The target was an FBD domain-containing protein from Solanoideae, with this sequence: MILIIVFSSKLLSARIVPNGQPSTLNCLWHLYLDVNFSKMGQISNVLQLIESSPNLRKLRISVHHHGTSDNAEAILKYLDTPSCLEQPLDKLEHVAINSFSSSKTELLFVKLLLSHTPSLLKMCIDQLADIDVDIALELMRFPRASPRAELFYSRITL

The starting binder was a nanobody: QVQLVESGGGSVQAGGSLRLSCAASGNTSSIKIIGWFRQAPGKEREGVAALSSSGDSTYYADSVKGRFTVSLDNAKNTVYLQMNSLKPEDTALYYCAAMALRRSRETGRDELVEYWGQGTQVTVSA

Here is the predicted structure of the unmutated complex.
Amino acid sequence: MILIIVFSSKLLSARIVPNGQPSTLNCLWHLYLDVNFSKMGQISNVLQLIESSPNLRKLRISVHHHGTSDNAEAILKYLDTPSCLEQPLDKLEHVAINSFSSSKTELLFVKLLLSHTPSLLKMCIDQLADIDVDIALELMRFPRASPRAELFYSRITL
Amino acid sequence: QVQLVESGGGSVQAGGSLRLSCAASGNTSSIKIIGWFRQAPGKEREGVAALSSSGDSTYYADSVKGRFTVSLDNAKNTVYLQMNSLKPEDTALYYCAAMALRRSRETGRDELVEYWGQGTQVTVSA
């Protein structure tokens, strides 16, 4: 069974955080999310949703840039914590991240995905600004659980 | 497209030196980043040293700073890795890798795409 769900992560954050534990979503195959990486609640809910979706094969994230920011050091510390994503995403083959801004939290999230996706074939990262060579070097340095994974880094042309 | 061919690997005793070479061919003018990565048995692949095609930006892993030097000969389209004061922990399969601009057929946009060499073995004995 193939299921495609598009969530606003703001709405997902409100429903999950105050109301308890997510169930396992075994039929969820494709996931498309809008995420603000300046918001701890949105990051934690995305990771919880992904971890609850063991059959996920494709993930697309559109980075949302509006609103106030939570404490970035707290978010980075959370993303560095082993419990934020305990299980590998064994079936995830394709990841797309759109409107990437190369923030430290966004980079650490990419690093987390690359290290937890042993079946990954392709990760595509689109950026709003011109390609930054130093960011591309950093992305190439990240360890990869999948030796077959190919990284594509581009800019969005308007 | 870009092809990368490594050479210069081999066996050496701890404290010794080796120089790796990576010859680039094909659409080499599209290369924006070129450098060296390594993978030791049972470990994940890691970046070792890299530079921008202009030579203005360089990267070194903390474990190799002061011992390894990456350099580029644009006339020969060749990147070098000079490895000095080698340690047994430097034993790995070393890959040349590049990111080069390519126009995507699906989106019509320019993207950086990775190209990898086949690797050359470096073995450092105690």

Each chain was numbered sequentially, without an antibody numbering scheme. The target's site combined a helical stretch bearing V133, L137, M140 and R141, a loop carrying R144, and a strand around F152 and Y153. The binder's CDR3 ran along the strand, while CDR1, CDR2 and part of the framework faced the helix and loop. All structures and changes in binding described here were computed, not measured.

## Mutant 1

Introduced into the starting design, the CDR3 swaps D110E and L112M boosted predicted binding. D110 had only grazed the target's S154 and R155, whereas E110 formed a backbone hydrogen bond with R155. M112, like the leucine before it, rested against the target's I131 and Y153 and hydrogen-bonded to the Y153 backbone. Closer pairing with the strand may have helped, although neither swap was isolated. This mutant became the current lead.

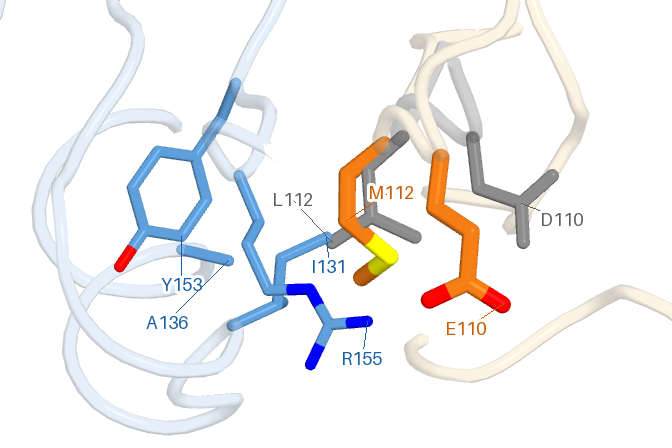
L112M and D110E near the target's I131, Y153 and R155, with old side chains gray, new ones orange and target residues blue. Only one of the repeated predictions is pictured each time, with dashes for its possible hydrogen bonds; the discussion ignores those that don't recur across predictions.

## Mutant 2

The variant with V113L and E114D, both in CDR3, was seemingly a weaker binder than the current lead when modelled. L113 kept contact with the target's F152 and added E150. The shorter D114 retained the salt bridge to the target's R144 but touched M140 instead of L151. Elsewhere, the binder's I33 lost the target's A136 and L137, suggesting a shifted fit. Both swaps were dropped.

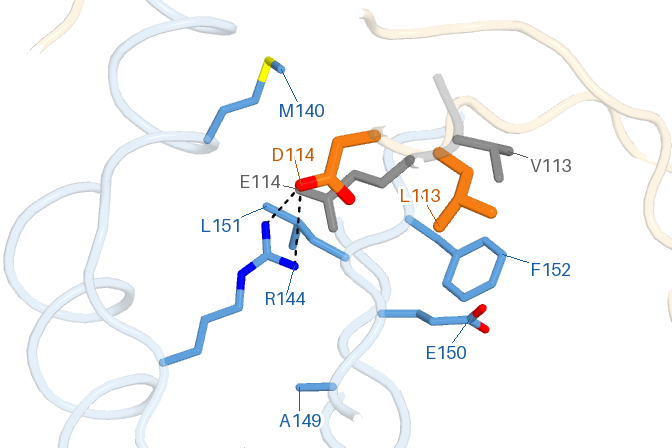
E114D and V113L beside the target's M140, R144, E150, L151 and F152.

## Mutant 3

After E110L and E114D, the binder was predicted to hold the target far more loosely than the current lead did. L110 lost the backbone hydrogen bond to the target's R155, while D114 preserved the contacts with its R144 and L151. Leucine may have suited the polar surroundings of position 110 poorly, but the contacts did not fully explain so large a loss.

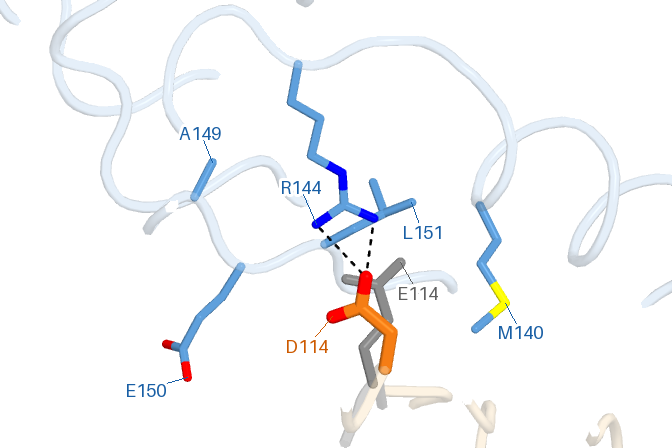
E114D with the target's M140, R144 and L151.

## Mutant 4

I34M in CDR1, together with E114N, compromised predicted affinity. Neither residue at position 34 touched the target consistently. The neutral N114 gave up the salt bridge to the target's R144 and only brushed L151, making it the likelier cause. The current lead stayed.

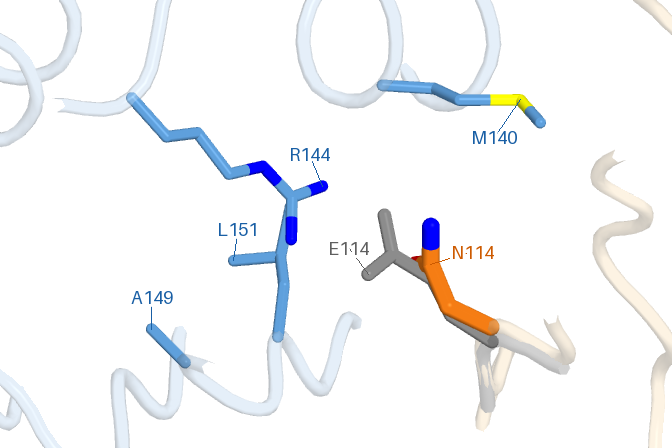
E114N with the target's M140, R144, A149 and L151.

## Mutant 5

Placed in the current lead, Y59E in CDR2 and E111R in CDR3 severely impaired computed binding. Y59 had lain against the target's R141 and hydrogen-bonded to it; E59 touched L137 instead, forming no salt bridge despite its charge. R111 gained contact with the target's F152 and a hydrogen bond to S154. Those gains may have been outweighed by losing the aromatic ring, or by adding positive charge near the target's R155.

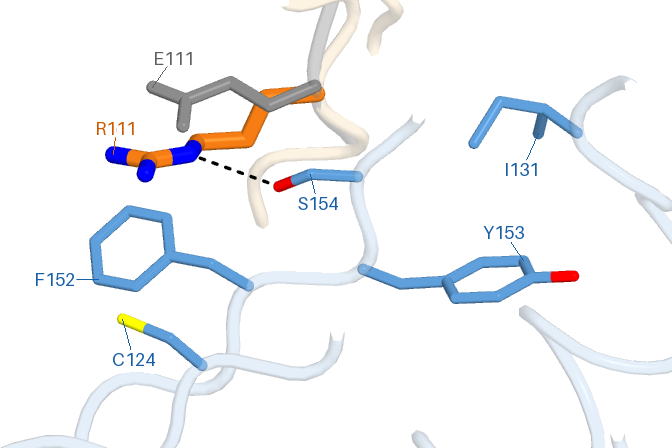
E111R among the target's I131, F152, Y153 and S154.

## Mutant 6

Modelled with the target, the CDR3 variant carrying R109Q and E114D appeared to be a weaker binder. Q109 traded a salt bridge with the target's D126 for a hydrogen bond to T157. D114 kept the target's R144 but slipped from L151 to M140, and the binder's E110 lost its backbone hydrogen bond. Aspartate at 114 had again accompanied a loss, hinting that glutamate's length mattered.

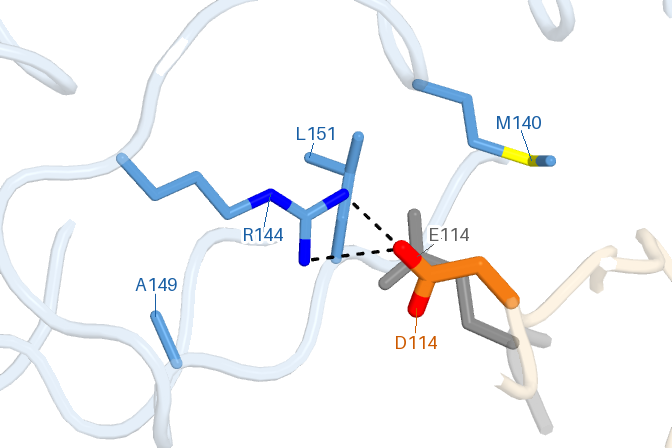
E114D near the target's M140, R144, A149 and L151.

## Mutant 7

With Y59D and E110Y, the binder's predicted grip was far looser than the current lead's. Y59 had engaged the target's R141, and E110 the backbone of its R155. The mutant could not be placed reliably on the target, so no new contacts were available to explain the result.

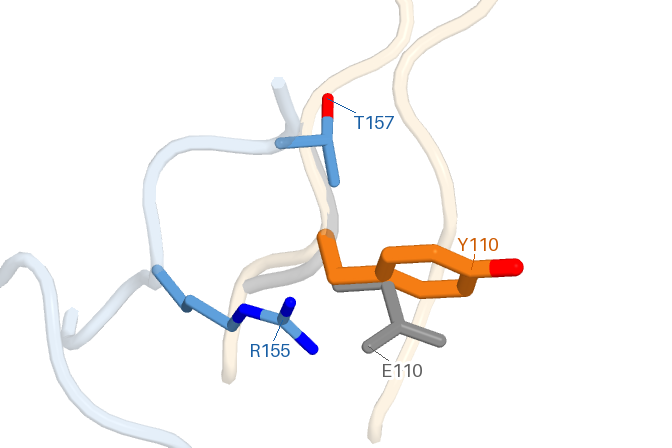
E110Y with the target's R155 and T157.

## Mutant 8

The CDR3 swaps A98L and E111G raised predicted affinity. L98, like alanine, hardly reached the target's M140, and G111 gave up glutamate's contact with S154. The gains appeared in the binder's framework: R45 and G47 formed backbone hydrogen bonds with the target's R144 and R141, respectively, and E44 reached S115. Meanwhile, the binder's E110 lost its bond to the target's R155, and M99 its contact with A136.

Glycine's flexibility or leucine's bulk may have let the binder settle differently. This mutant became the current lead, keeping E110 and M112.

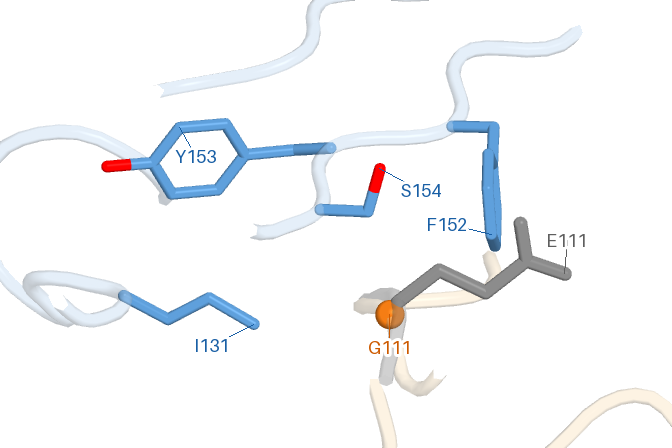
E111G alongside the target's I131, F152, Y153 and S154.

## Mutant 9

Swapped into the current lead, M112L and V113L impaired predicted binding. L112 kept the target's I131 and the backbone bond to Y153, but no longer nestled against Y153. L113 met the target's F152, as valine had. In the framework, E44 lost the target's S115, R144 and A145, and R45 lay close to the like-charged R144. Small changes along the strand seemingly disturbed the framework's seating.

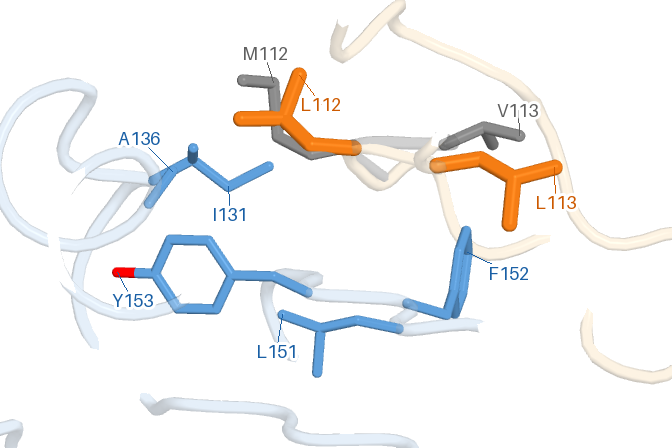
M112L and V113L with the target's I131, L151, F152 and Y153.

## Mutant 10

The CDR2 variant with S52D and Y59F was modelled as a weaker binder. S52 had skimmed the target's V133, whereas D52 made no lasting contact. F59 retained the target's R141 but lost L137, and the binder's E44 shed the same contacts as in the previous mutant. Either a charge near the hydrophobic V133 or the missing tyrosine hydroxyl could have been responsible.

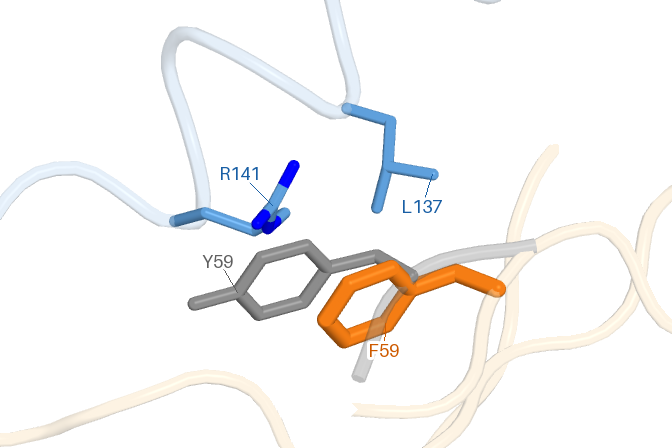
Y59F beside the target's L137 and R141.

## Mutant 11

After L98A and E114R, the binder was expected to hold on far more weakly than the current lead, and no dependable pose emerged. E114 had made a salt bridge with the target's R144, touched L151 and hydrogen-bonded to the L151 backbone. Since earlier designs had bound with A98 in the models, repulsion between the new arginine and the target's R144 was the more plausible cause.

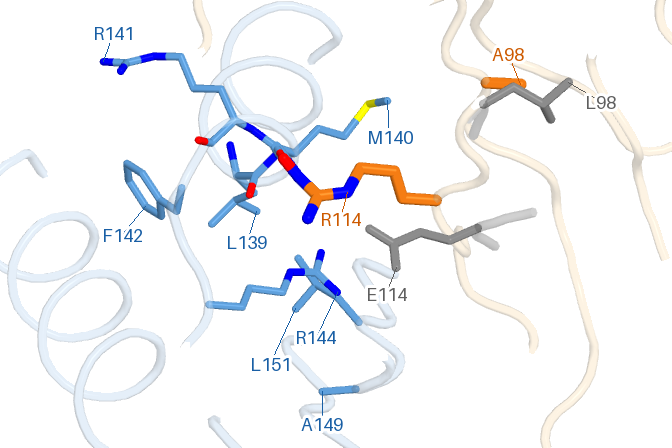
E114R and L98A with the target's M140, R141, R144 and L151.

## Mutant 12

I33M in CDR1, paired with E110Q, sharply reduced predicted affinity. M33 kept the target's V133 and L137 but exchanged A136 for M140. Q110, like glutamate, only skirted the strand, and the binder's E44 again lost contacts. The branched isoleucine may have fitted the helix better, or position 110 may have benefited from a negative charge near the target's R155.

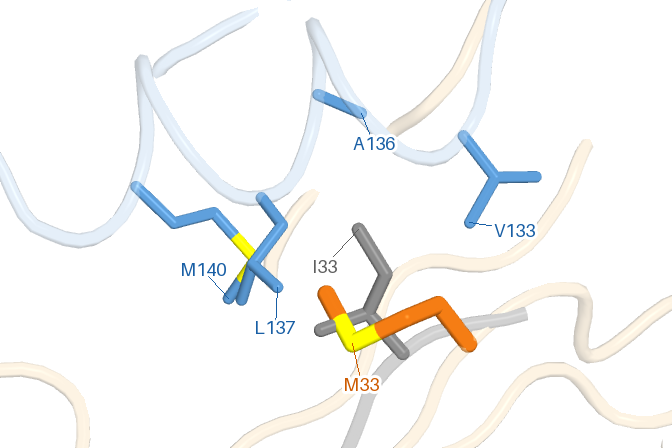
I33M against the target's V133, A136, L137 and M140.

## Mutant 13

Introduced into the current lead, G111E and E114Q greatly weakened computed binding. E111 regained the target's S154, and the binder's E110 recovered its backbone bond to R155. Q114, however, replaced the salt bridge to the target's R144 with a hydrogen bond and lost L151, as did the binder's M99. Glutamate's length without its charge was apparently insufficient, though removing the glycine may also have contributed.

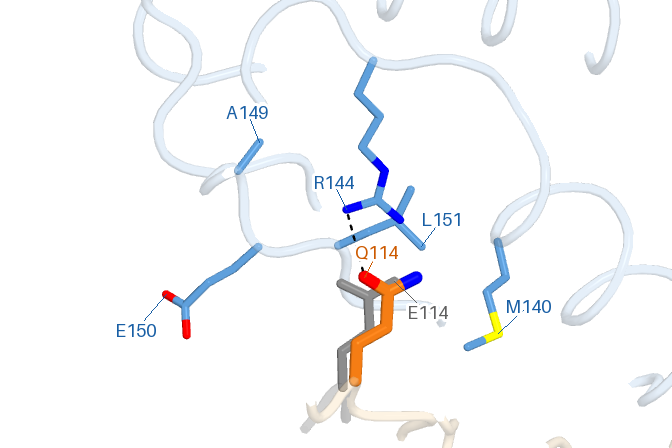
E114Q with the target's M140, R144, E150 and L151.

## Mutant 14

The variant carrying R109P and G111S was, by prediction, a far weaker binder, and its position on the target was uncertain. R109 had paired with the target's D126, while G111 had lain lightly along the strand. Proline and serine both allow fewer backbone shapes than the residues they replaced, which might have hindered CDR3, but no contacts could confirm this.

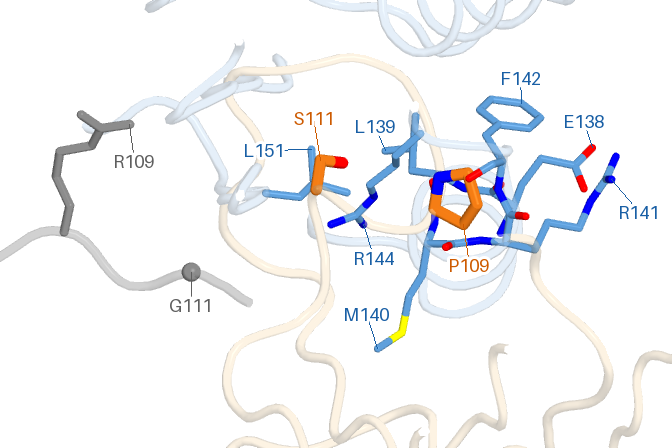
R109P and G111S, with the variant laid onto the earlier design's pose and the target's M140, R141, R144 and L151 drawn.

## Mutant 15

With S52V and R109N, the binder was predicted to hold the target about as tightly as the current lead did. V52 made firmer contact than serine with the target's hydrophobic V133. N109 lost the salt bridge to the target's D126 but met R155 and I156 and hydrogen-bonded to the T157 backbone. The salt bridge thus seemed replaceable, at least alongside V52. Neither swap was carried forward.

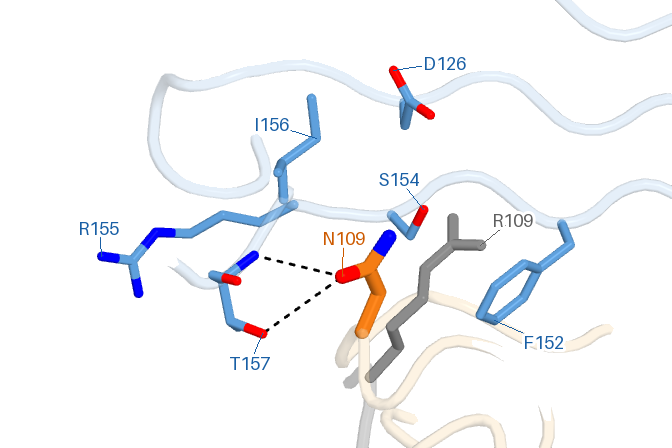
R109N near the target's D126, R155, I156 and T157.

## Mutant 16

The CDR3 swaps L101S and E110Q strongly compromised predicted affinity. S101 lost leucine's marginal contact with the target's I131, and Q110 only grazed S154. Elsewhere, the binder's G47 and E114 lost their hydrogen bonds to the backbone of the target's R141 and L151, and M112 no longer leaned on Y153. L101 may have supported the loop's shape, although E110Q had accompanied a large loss before.

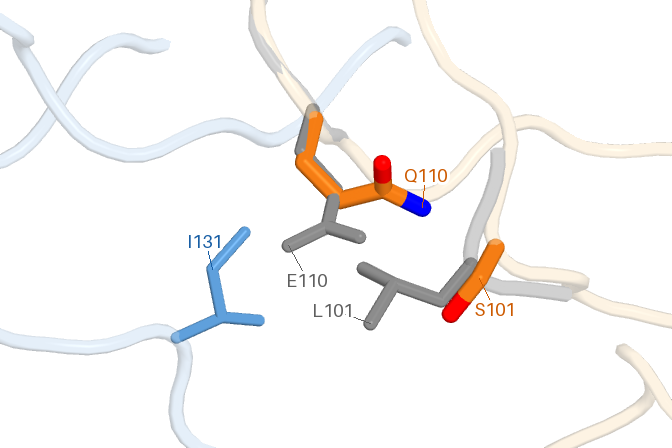
E110Q and L101S with the target's I131.

## Mutant 17

Swapped into the current lead, Y59R and L98F severely impaired predicted binding. R59 formed a salt bridge with the target's D134 but abandoned tyrosine's contacts with L137 and R141. F98 had no persistent contact with the target. The new ion pair seemingly could not offset the lost ring, or the bulkier F98 distorted the binder.

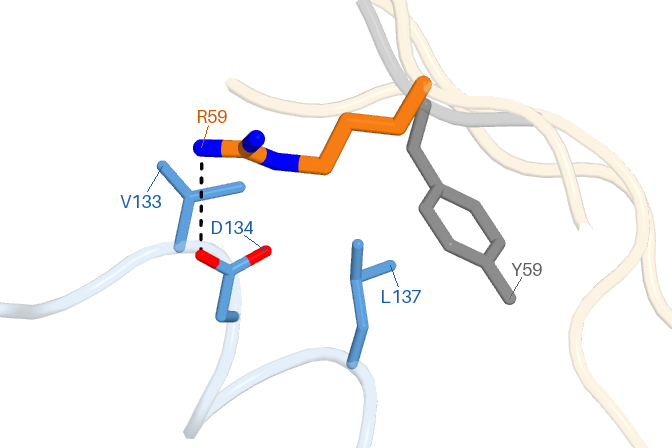
Y59R near the target's V133, D134 and L137, with the old binder laid onto the new pose.

## Final design and target preferences

Mutant 8 was the best overall. It carried A98L, D110E, E111G and L112M and was predicted to bind far better than the starting design, with a confidently modelled interface.

Its sequence was: QVQLVESGGGSVQAGGSLRLSCAASGNTSSIKIIGWFRQAPGKEREGVAALSSSGDSTYYADSVKGRFTVSLDNAKNTVYLQMNSLKPEDTALYYCALMALRRSRETGREGMVEYWGQGTQVTVSA

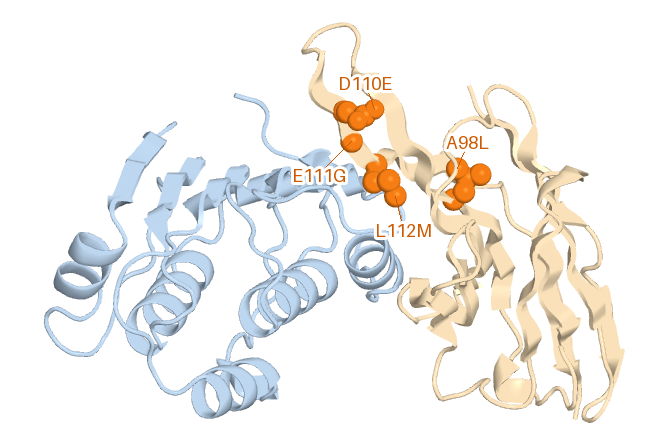
The whole final complex, with the target pale blue, the binder pale orange and side chains that differ from the start shown as orange spheres.

Because swaps came in pairs, preferences at single positions remained inferences. Along the target's strand, the predictions favored M112 against I131 and Y153, the compact V113 against F152, and glutamate at 114, which had both the charge for the target's R144 and the reach for L151. They also favored glutamate at 110 and glycine at 111 paired with L98. Position 109 tolerated asparagine alongside V52.

On the target's helix, they favored hydrophobic binder side chains, with I33 covering V133, A136 and L137, and F37 and M99 meeting M140, plus tyrosine at 59 across L137 and R141. The binder's E44, R45 and G47 completed the interface around the target's R141 and the following loop.

The predictions argued against shortening, neutralizing or reversing the charge of E114, placing a charge at 59, removing the acid at 110 or introducing proline at 109. New contacts gained at the expense of the existing helix, strand and framework fit were generally disfavored.